# Reading an antibody interface with a plant RNA-binding domain

The starting design is an antibody Fv that sits mainly on the strands of the DRBM domain of Arabidopsis thaliana Ribonuclease 3-like protein 2. Its heavy chain (HC) makes the contacts, while its light chain (LC) stays clear. However plausible they look, all structures and binding effects here are computed, not measured.

Target: EPIVTLDDLQKQPQPVSMLFKLCHKHKKRIDIKNWKDGNVSIAVIYLDDELLASGRAENKDIARLIAAKEALRKLSE

Starting design: VH: EVQLVQSGAEVKKPGSSVKVSCKASGYNFLPYLIHWVRQAPGQGLEWIGEIQVAKEKTKYNQKFKDRATLTVDKSTSTAYMELSSLRSEDTAVYYCARAFIVNYAYRMDVWGQGTLVTVSS VL: DIQMTQSPSSVSASVGDRVTITCKASQSVSDLLAWYQQKPGKSPKLLIYKVGNLESGVPSRFSDSGSGTDFTLTISSLQPEDFATYFCQQDRRYPFTFGGGTKVEIK

Predicted starting complex, target first:
């Protein structure tokens, strides 16, 4: 059964928090690393040390949001 | 300016190993991946593998899994590809490319200039 | 492994011509298909990634289409600087694989 279901995607008011909750529920270690690259913020999400998703934006919170949304979609497969 | 600069051409004997370097500059090395791709003379492109720089996690094309080793030196922003047990079929130009995952895609947007490795029989 | 089959292997064309290159995958890659341009002695240059995403600085005469297994790169009005070899590449499944290339030559 996938870590993220279709119902989970439809109930994502806070994608970062949802991602952590669902991964911890399924005993998966989730980690978000943040970097700067010039004026761009980069967020990279790892699942059990495996790169899962990335996001780029001028705003750090937006970069994290982009990465988390992509991670949730990827885990729904 | 974002650049990947590779080490110079090498001539090797069959059975030996080669280690190609790829120095990154002009960007933050850590959040990206480095892919390695080769191109035999007059031929197409073949993916060797990738390394996730920050975690140093690797994935290899099964064809090369027992012979290729991808590493990075974070302090010098340099990626390395080592290929062992060389044979004439390994004669190719070896490229490094940085990549970033965008919307599921591994966007390989910047490539090194290539390193010709010649394995003479 | 997913095999990528490009056609034609070469095409002769004149400046101003519309050029179409096709790429077929042996199984679905969704829209995770990229196109590269390579000139003799140079490294590949990314043109388009994830069908429809044109790299910055790539002229708008380059476009692509497709999903699943059948993909097309189009150069709407060929320019002198476009004579090169073009490769498709899937990044849906490891190992990532490339098409055999299409050489676009001056007629």
């Amino acid at each position: 059964e996938p870590i993220v279901t279709l119902d989970d995607l439809q109930k994502q008011p806070q994608p970062v928090s949802m991602l952590f909750k669902l991964c911890h529920k399924h005993k998966k270690r989730i980690d978000i690393k943040n970097w700067k690259d010039g004026n761009v913020s980069i967020a990279v999400i790892y699942l059990d040390d495996e790169l899962l998703a990335s996001g780029r934006a001028e705003n750090k919170d937006i970069a994290r949001l982009i990465a988390a949304k992509e991670a949730l979609r990827k885990l729904s497969e | 300016e974002v650049q990947l600069v590779q080490s110079g051409a090498e001539v090797k004997k069959p059975g030996s190993s080669v280690k190609v370097s790829c120095k990154a500059s002009g960007y933050n090395f850590l959040p990206y991946l480095i892919h390695w791709v080769r191109q035999a003379p007059g031929q197409g492109l073949e993916w060797i593998g990738e390394i996730q720089v920050a975690k140093e996690k690797t994935k290899y094309n099964q064809k090369f899994k027992d012979r290729a080793t991808l590493t990075v030196d974070k302090s010098t922003s340099t990626a390395y590809m080592e290929l062992s047990s060389l044979r004439s079929e390994d004669t190719a130009v070896y490229y490094c490319a940085r990549a970033f995952i965008v919307n599921y895609a591994y966007r390989m947007d910047v490539w090194g200039q290539g390193t010709l490795v010649t394995v003479s029989s | 492994d997913i095999q990528m089959t490009q056609s034609p292997s070469s095409v002769s064309a004149s400046v101003g011509d519309r050029v179409t290159i096709t790429c077929k995958a042996s199984q679905s890659v969704s829209d995770l298909l990229a196109w590269y341009q390579q000139k003799p002695g140079k490294s590949p240059k990314l043109l388009i990634y994830k069908v429809g995403n044109l790299e910055s600085g790539v002229p708008s005469r380059f476009s692509d289409s497709g999903s699943g297994t059948d993909f097309t790169l189009t150069i709407s009005s060929l320019q002198p600087e476009d004579f090169a070899t073009y490769f498709c590449q899937q990044d849906r499944r490891y190992p990532f694989t490339f098409g055999g290339g299409t050489k676009v030559e001056i007629k």

Numbering is sequential along each chain. Binder residues carry the label HC, and unlabelled residues belong to the target. CDR-H1 lies over Trp35 and Asp37, CDR-H2 meets Leu51 and nearby acidic residues, and CDR-H3 reaches from the strands to Lys74 on a helix.

## 1. HC positions 52 and 102

What do HC p.Gln52Val in CDR-H2 and HC p.Val102Met in CDR-H3 do? They are predicted to improve binding and become part of the working design, the best so far. HC Val52 gives up a hydrogen bond to the Leu51 backbone but rests against Tyr46 as well as Leu51, a patch that plausibly suits a nonpolar residue. HC Met102 only grazes Arg56. Neither substitution can be credited alone.

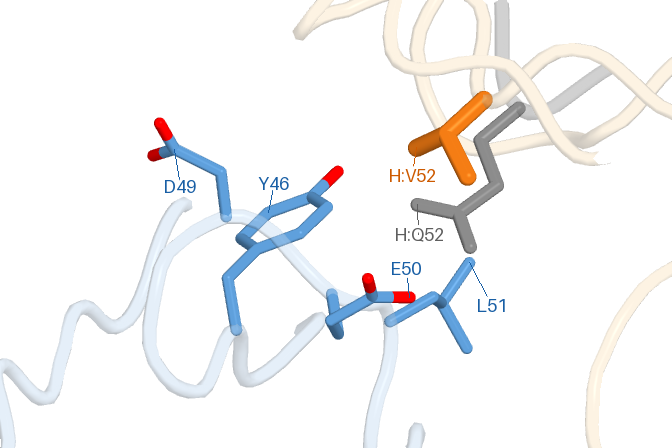
HC p.Gln52Val, old side chain gray and new orange, with target Tyr46, Asp49, Glu50 and Leu51 in blue. In every panel, a dashed line is a polar contact in that particular model; only those that persist from model to model count as bonds in the text.

## 2. HC positions 33 and 104

How do HC p.Leu33Val in CDR-H1 and HC p.Tyr104Phe in CDR-H3 fare? Predicted binding improves, and both carry forward. The shorter HC Val33 draws back from Leu51. The ring at HC 104 shifts from Glu70 and Arg73 to Arg73 and Lys74, whose long carbon stems may suit phenylalanine.

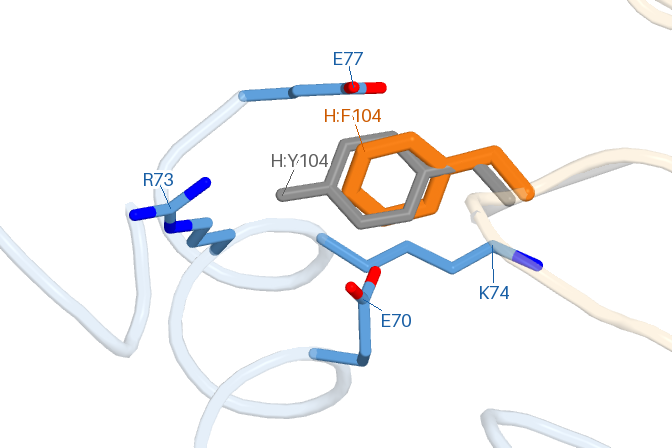
HC p.Tyr104Phe with target Glu70, Arg73 and Lys74.

## 3. HC positions 30 and 59

What about HC p.Leu30Tyr in CDR-H1 with HC p.Lys59Tyr in CDR-H2? The pair is predicted to impair binding and is dropped. HC Tyr30 still meets Trp35, but Glu50 loses its salt bridges to HC Lys59 and HC Lys57, the likely cost.

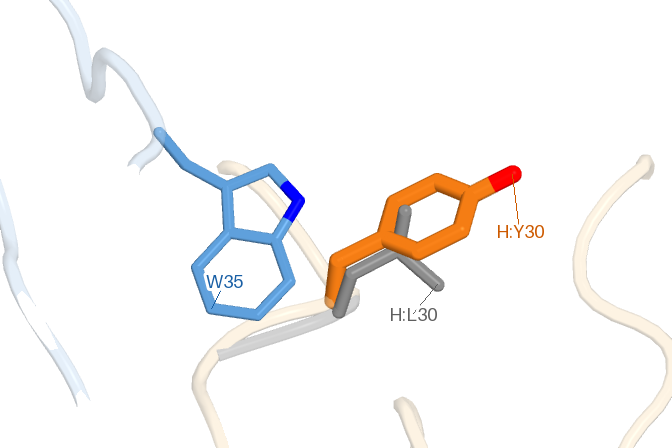
HC p.Leu30Tyr with target Trp35.

## 4. HC positions 31 and 104

What follows from HC p.Pro31Ile in CDR-H1 and HC p.Phe104Gly? Modelled binding is impaired, so neither stays. HC Ile31 keeps Trp35 but loses Ile42, and HC Asn28 releases Lys36 and Asp37. HC Gly104 trades ring packing for a backbone hydrogen bond to Glu70. Removing proline and adding glycine may also loosen the loops.

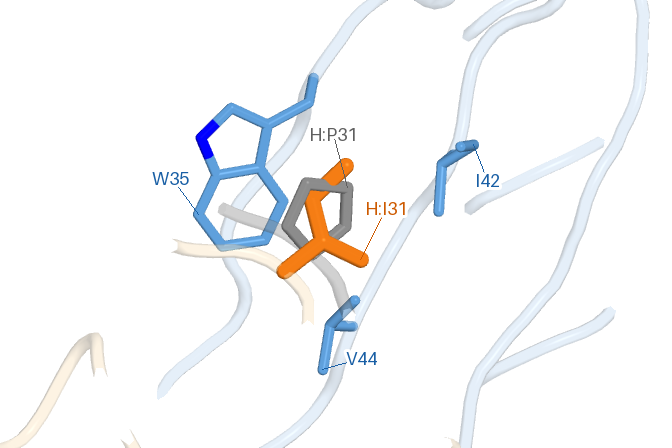
HC p.Pro31Ile with target Trp35, Ile42 and Val44.

## 5. HC positions 59 and 104

How do HC p.Lys59His and HC p.Phe104His compare? Predicted binding is about the same, and the working design stands. HC His59 replaces the Glu50 salt bridge with a hydrogen bond, while HC His104 hydrogen-bonds to Glu70 and still touches Lys74. These polar contacts may offset what is lost.

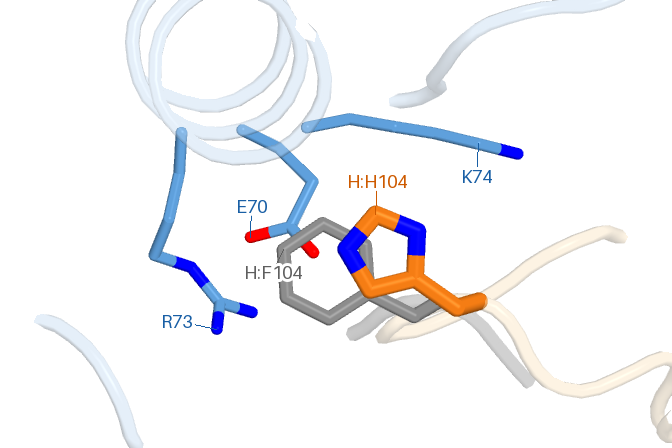
HC p.Phe104His with target Glu70, Arg73 and Lys74.

## 6. HC positions 28 and 30

What happens when CDR-H1 takes HC p.Asn28Tyr and HC p.Leu30Tyr? This step is predicted to impair binding and is set aside. Both rings lie against Trp35, but HC 28 loses its hydrogen bond to the Lys36 backbone. That loss or the added bulk could be responsible.

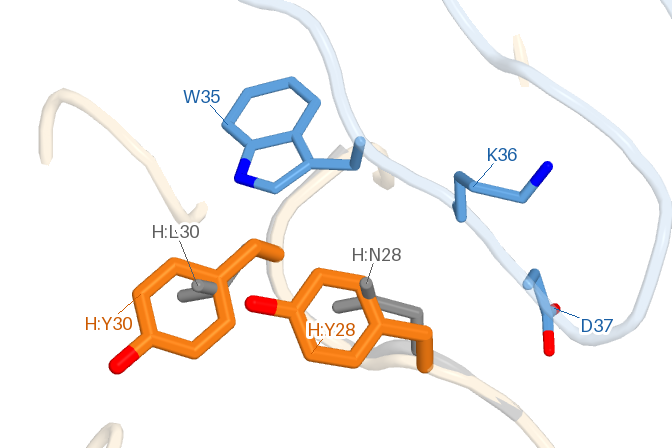
HC p.Asn28Tyr and HC p.Leu30Tyr with target Trp35, Lys36 and Asp37.

## 7. HC positions 28 and 101

And HC p.Asn28Pro with HC p.Ile101Val in CDR-H3? Computed binding hardly moves, and neither is adopted. CDR-H1 loses hydrogen bonds to Lys36 and Asp37, and HC Val101 keeps Leu51 but leaves Ala53 and Ser54. The contacts do not explain this tolerance.

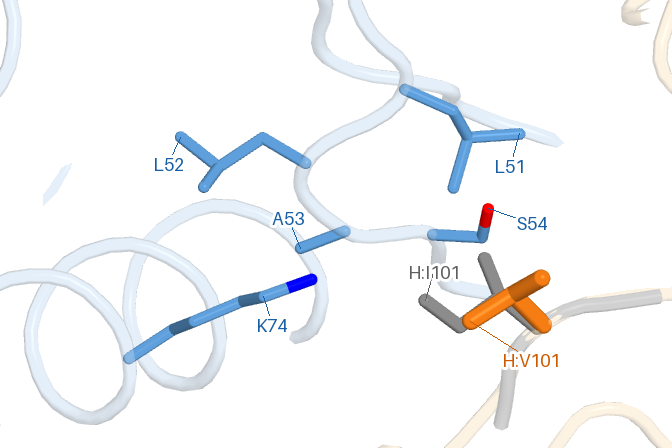
HC p.Ile101Val with target Leu51, Ala53 and Ser54.

## 8. HC positions 31 and 52

Where do HC p.Pro31Ile and HC p.Val52Asp lead? They are predicted to impair binding severely and are discarded. The modelled complex is too uncertain to read new contacts. Placing a charge where valine meets Tyr46 and Leu51 could be costly, though the proline against Trp35 and Ile42 is also gone.

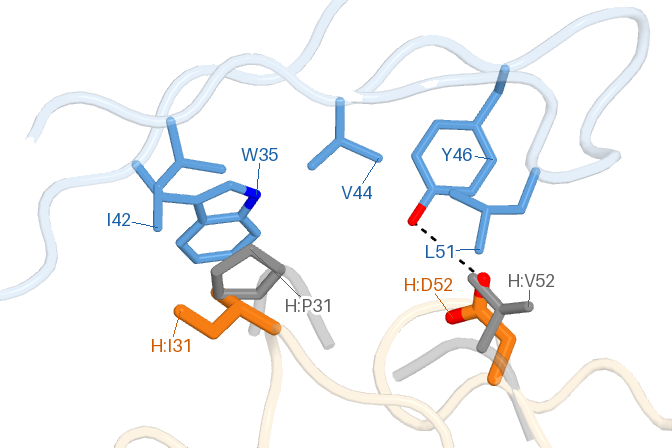
HC p.Pro31Ile and HC p.Val52Asp with target Trp35, Ile42, Tyr46 and Leu51.

## 9. HC positions 30 and 54

What comes of HC p.Leu30Pro with HC p.Ala54Pro in CDR-H2? The prediction is impaired binding, so both are dropped. Each proline meets Trp35, and HC Pro54 adds Lys33 and Tyr46, but HC Val52 leaves Leu51. Proline's restricted backbone may distort the loops.

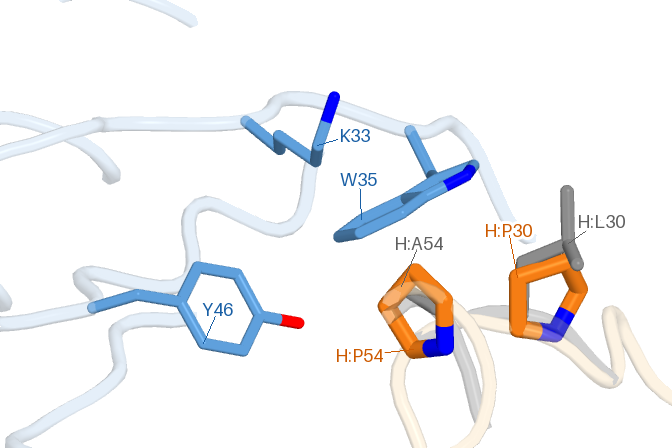
HC p.Ala54Pro and HC p.Leu30Pro with target Lys33, Trp35 and Tyr46.

## 10. HC position 101

What does HC p.Ile101Tyr do alone? It is predicted to improve binding and joins the working design. Isoleucine touches Leu51, Ala53 and Ser54, whereas tyrosine covers Leu51 and Leu52 and hydrogen-bonds to Lys74 and, through its backbone, Ser54. A ring with a polar tip seems suited to spanning strand and helix.

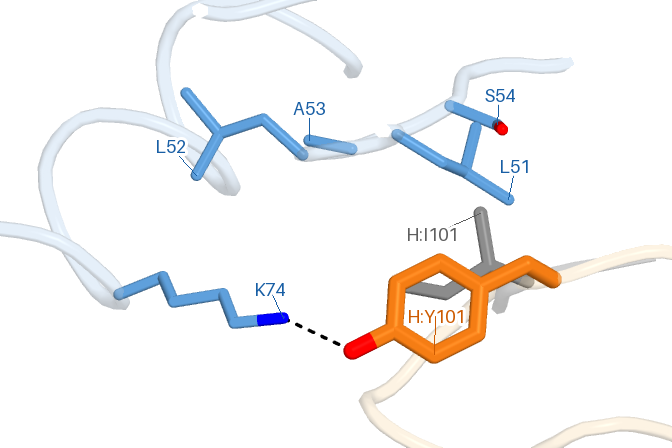
HC p.Ile101Tyr with target Leu51, Leu52, Ser54 and Lys74.

## 11. HC positions 27 and 101

How about HC p.Tyr27Asn in CDR-H1 with HC p.Tyr101Trp? Predicted binding is greatly impaired, and both tyrosines stay. HC Trp101 retains Leu51 and Ser54 but hydrogen-bonds to Glu70 instead of Lys74. HC 27 loses its light touch on Asp37 and HC Asn28 its hydrogen bonds, so the damage may lie in either loop.

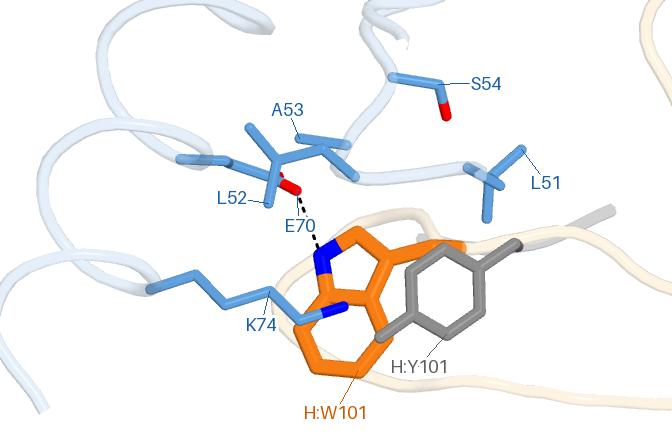
HC p.Tyr101Trp with target Leu51, Ser54, Glu70 and Lys74.

## 12. HC positions 52 and 57

What if CDR-H2 takes HC p.Val52Pro and HC p.Lys57Ile? Binding is expected to stay about level, and the working design is kept. HC Pro52 leaves Leu51, and HC Ile57 only brushes Asp49 and Glu50. The salt bridge from HC Lys59 to Glu50 perhaps makes the one from HC Lys57 dispensable.

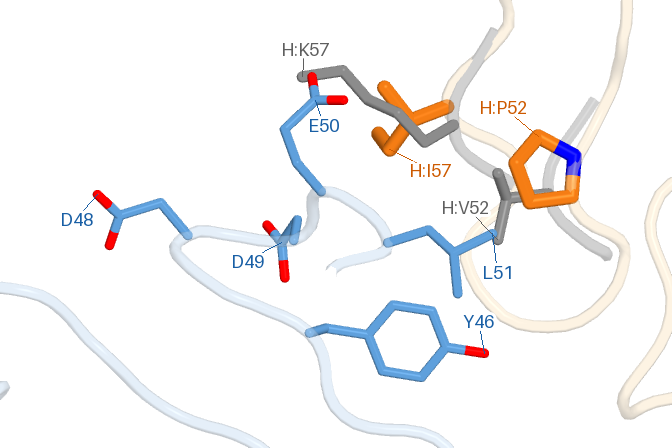
HC p.Lys57Ile and HC p.Val52Pro with target Asp49, Glu50 and Leu51.

## 13. HC positions 30 and 32

How does CDR-H1 respond to HC p.Leu30Met and HC p.Tyr32Asn? They are predicted to impair binding and are left behind. HC Met30 preserves the Trp35 contact, but HC Asn32 seems too short for tyrosine's hydrogen bonds to Asp37 and Arg56. HC Phe100 also slips off Ile42 and Ser54.

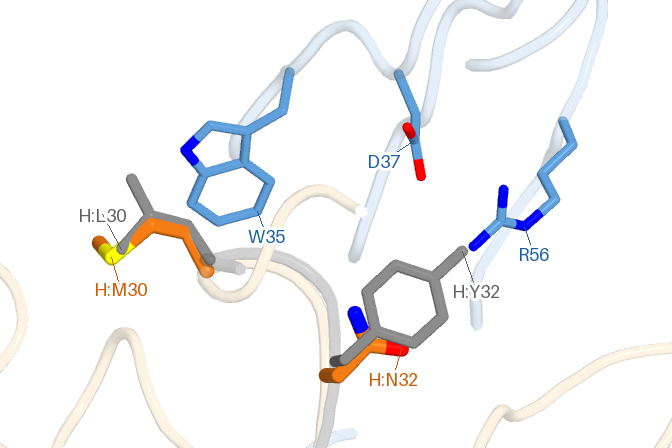
HC p.Leu30Met and HC p.Tyr32Asn with target Trp35, Asp37 and Arg56.

## 14. HC positions 27 and 101

What results from HC p.Tyr27Lys and HC p.Tyr101Met? Computed binding is impaired, and neither carries forward. HC Lys27 finds no stable partner. HC Met101 holds only Leu51, and the lost hydrogen bonds to Ser54 and Lys74 probably contribute.

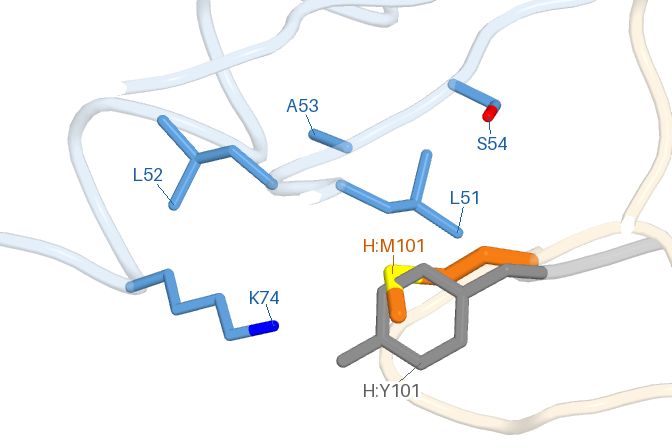
HC p.Tyr101Met with target Leu51, Ser54 and Lys74.

## 15. HC positions 28 and 33

Which way do HC p.Asn28His and HC p.Val33Phe go? Together they are predicted to impair binding and are dropped. HC His28 keeps the Lys36 hydrogen bond but loses the one to Asp37. HC Phe33 reaches Leu51, yet its bulk may disturb its neighbours: HC Tyr32 parts from Asp37, and HC Lys55 from Asp49.

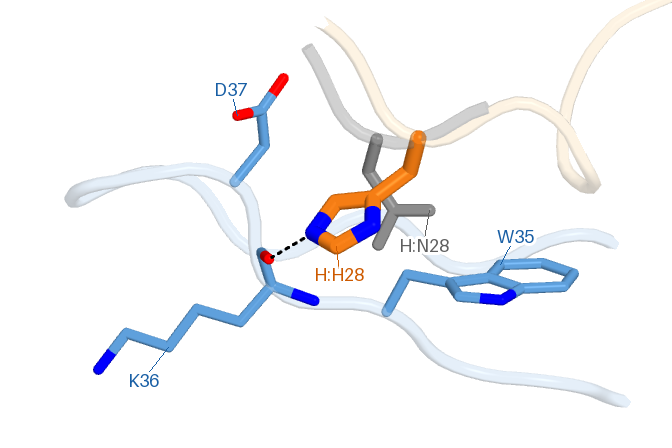
HC p.Asn28His with target Trp35, Lys36 and Asp37.

## 16. HC position 28

What does HC p.Asn28Arg do alone? It leaves predicted binding essentially unchanged and is not adopted. Arginine preserves the hydrogen bonds to Lys36 and Asp37, which may suffice even though it leaves Trp35 and HC Tyr32 releases Asp37.

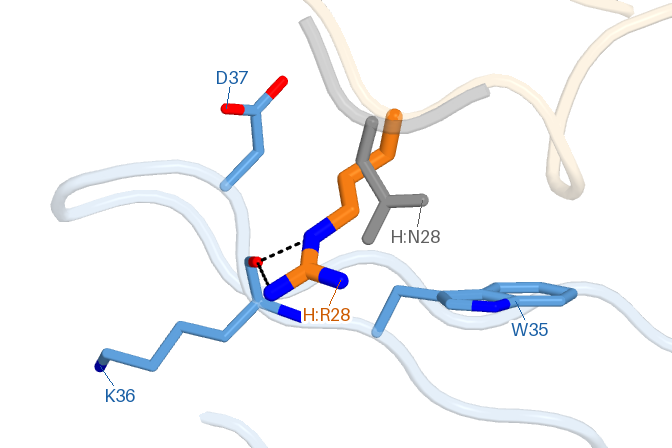
HC p.Asn28Arg with target Trp35, Lys36 and Asp37.

## What the target wants

The best design comes from step 10 and is predicted to bind far better than the start. It carries HC p.Leu33Val, p.Gln52Val, p.Ile101Tyr, p.Val102Met and p.Tyr104Phe.

Final design: VH: EVQLVQSGAEVKKPGSSVKVSCKASGYNFLPYVIHWVRQAPGQGLEWIGEIVVAKEKTKYNQKFKDRATLTVDKSTSTAYMELSSLRSEDTAVYYCARAFYMNFAYRMDVWGQGTLVTVSS VL: DIQMTQSPSSVSASVGDRVTITCKASQSVSDLLAWYQQKPGKSPKLLIYKVGNLESGVPSRFSDSGSGTDFTLTISSLQPEDFATYFCQQDRRYPFTFGGGTKVEIK

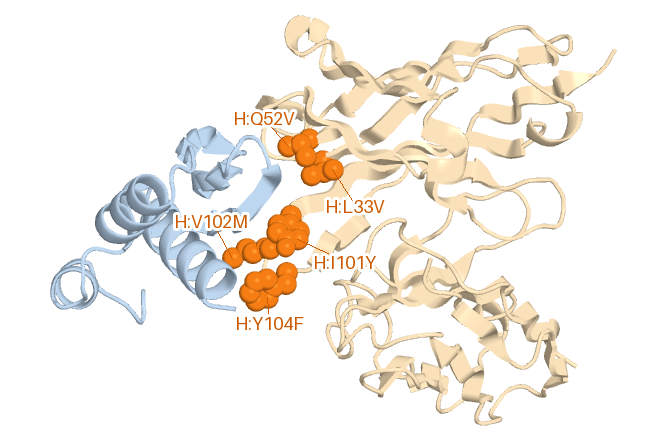
The final complex, target pale blue and binder pale orange, with side chains that differ from the start as orange spheres.

The predictions favor nonpolar cover for the target's strands: HC Leu30, HC Pro31 and HC Ala54 on Trp35, HC Phe100 on Ile42, and a small uncharged residue at HC 52 near Leu51. The clearest preference is tyrosine at HC 101, linking Leu51, Ser54 and Lys74. Around these, they favor HC Tyr32 bonding to Asp37 and Arg56, HC Lys55 beside Asp31 and Asp49, a positive or hydrogen-bonding partner for Glu50 at HC 59, and a ring at HC 104 against the helix. HC 28 and HC 57 allow some variation.

Although the evidence comes from paired substitutions, the predictions discourage aspartate at HC 52, tyrosine at HC 30, aromatic rings at HC 28, prolines at HC 30 and HC 54 together, and replacing HC Tyr27, HC Pro31 or HC Tyr101.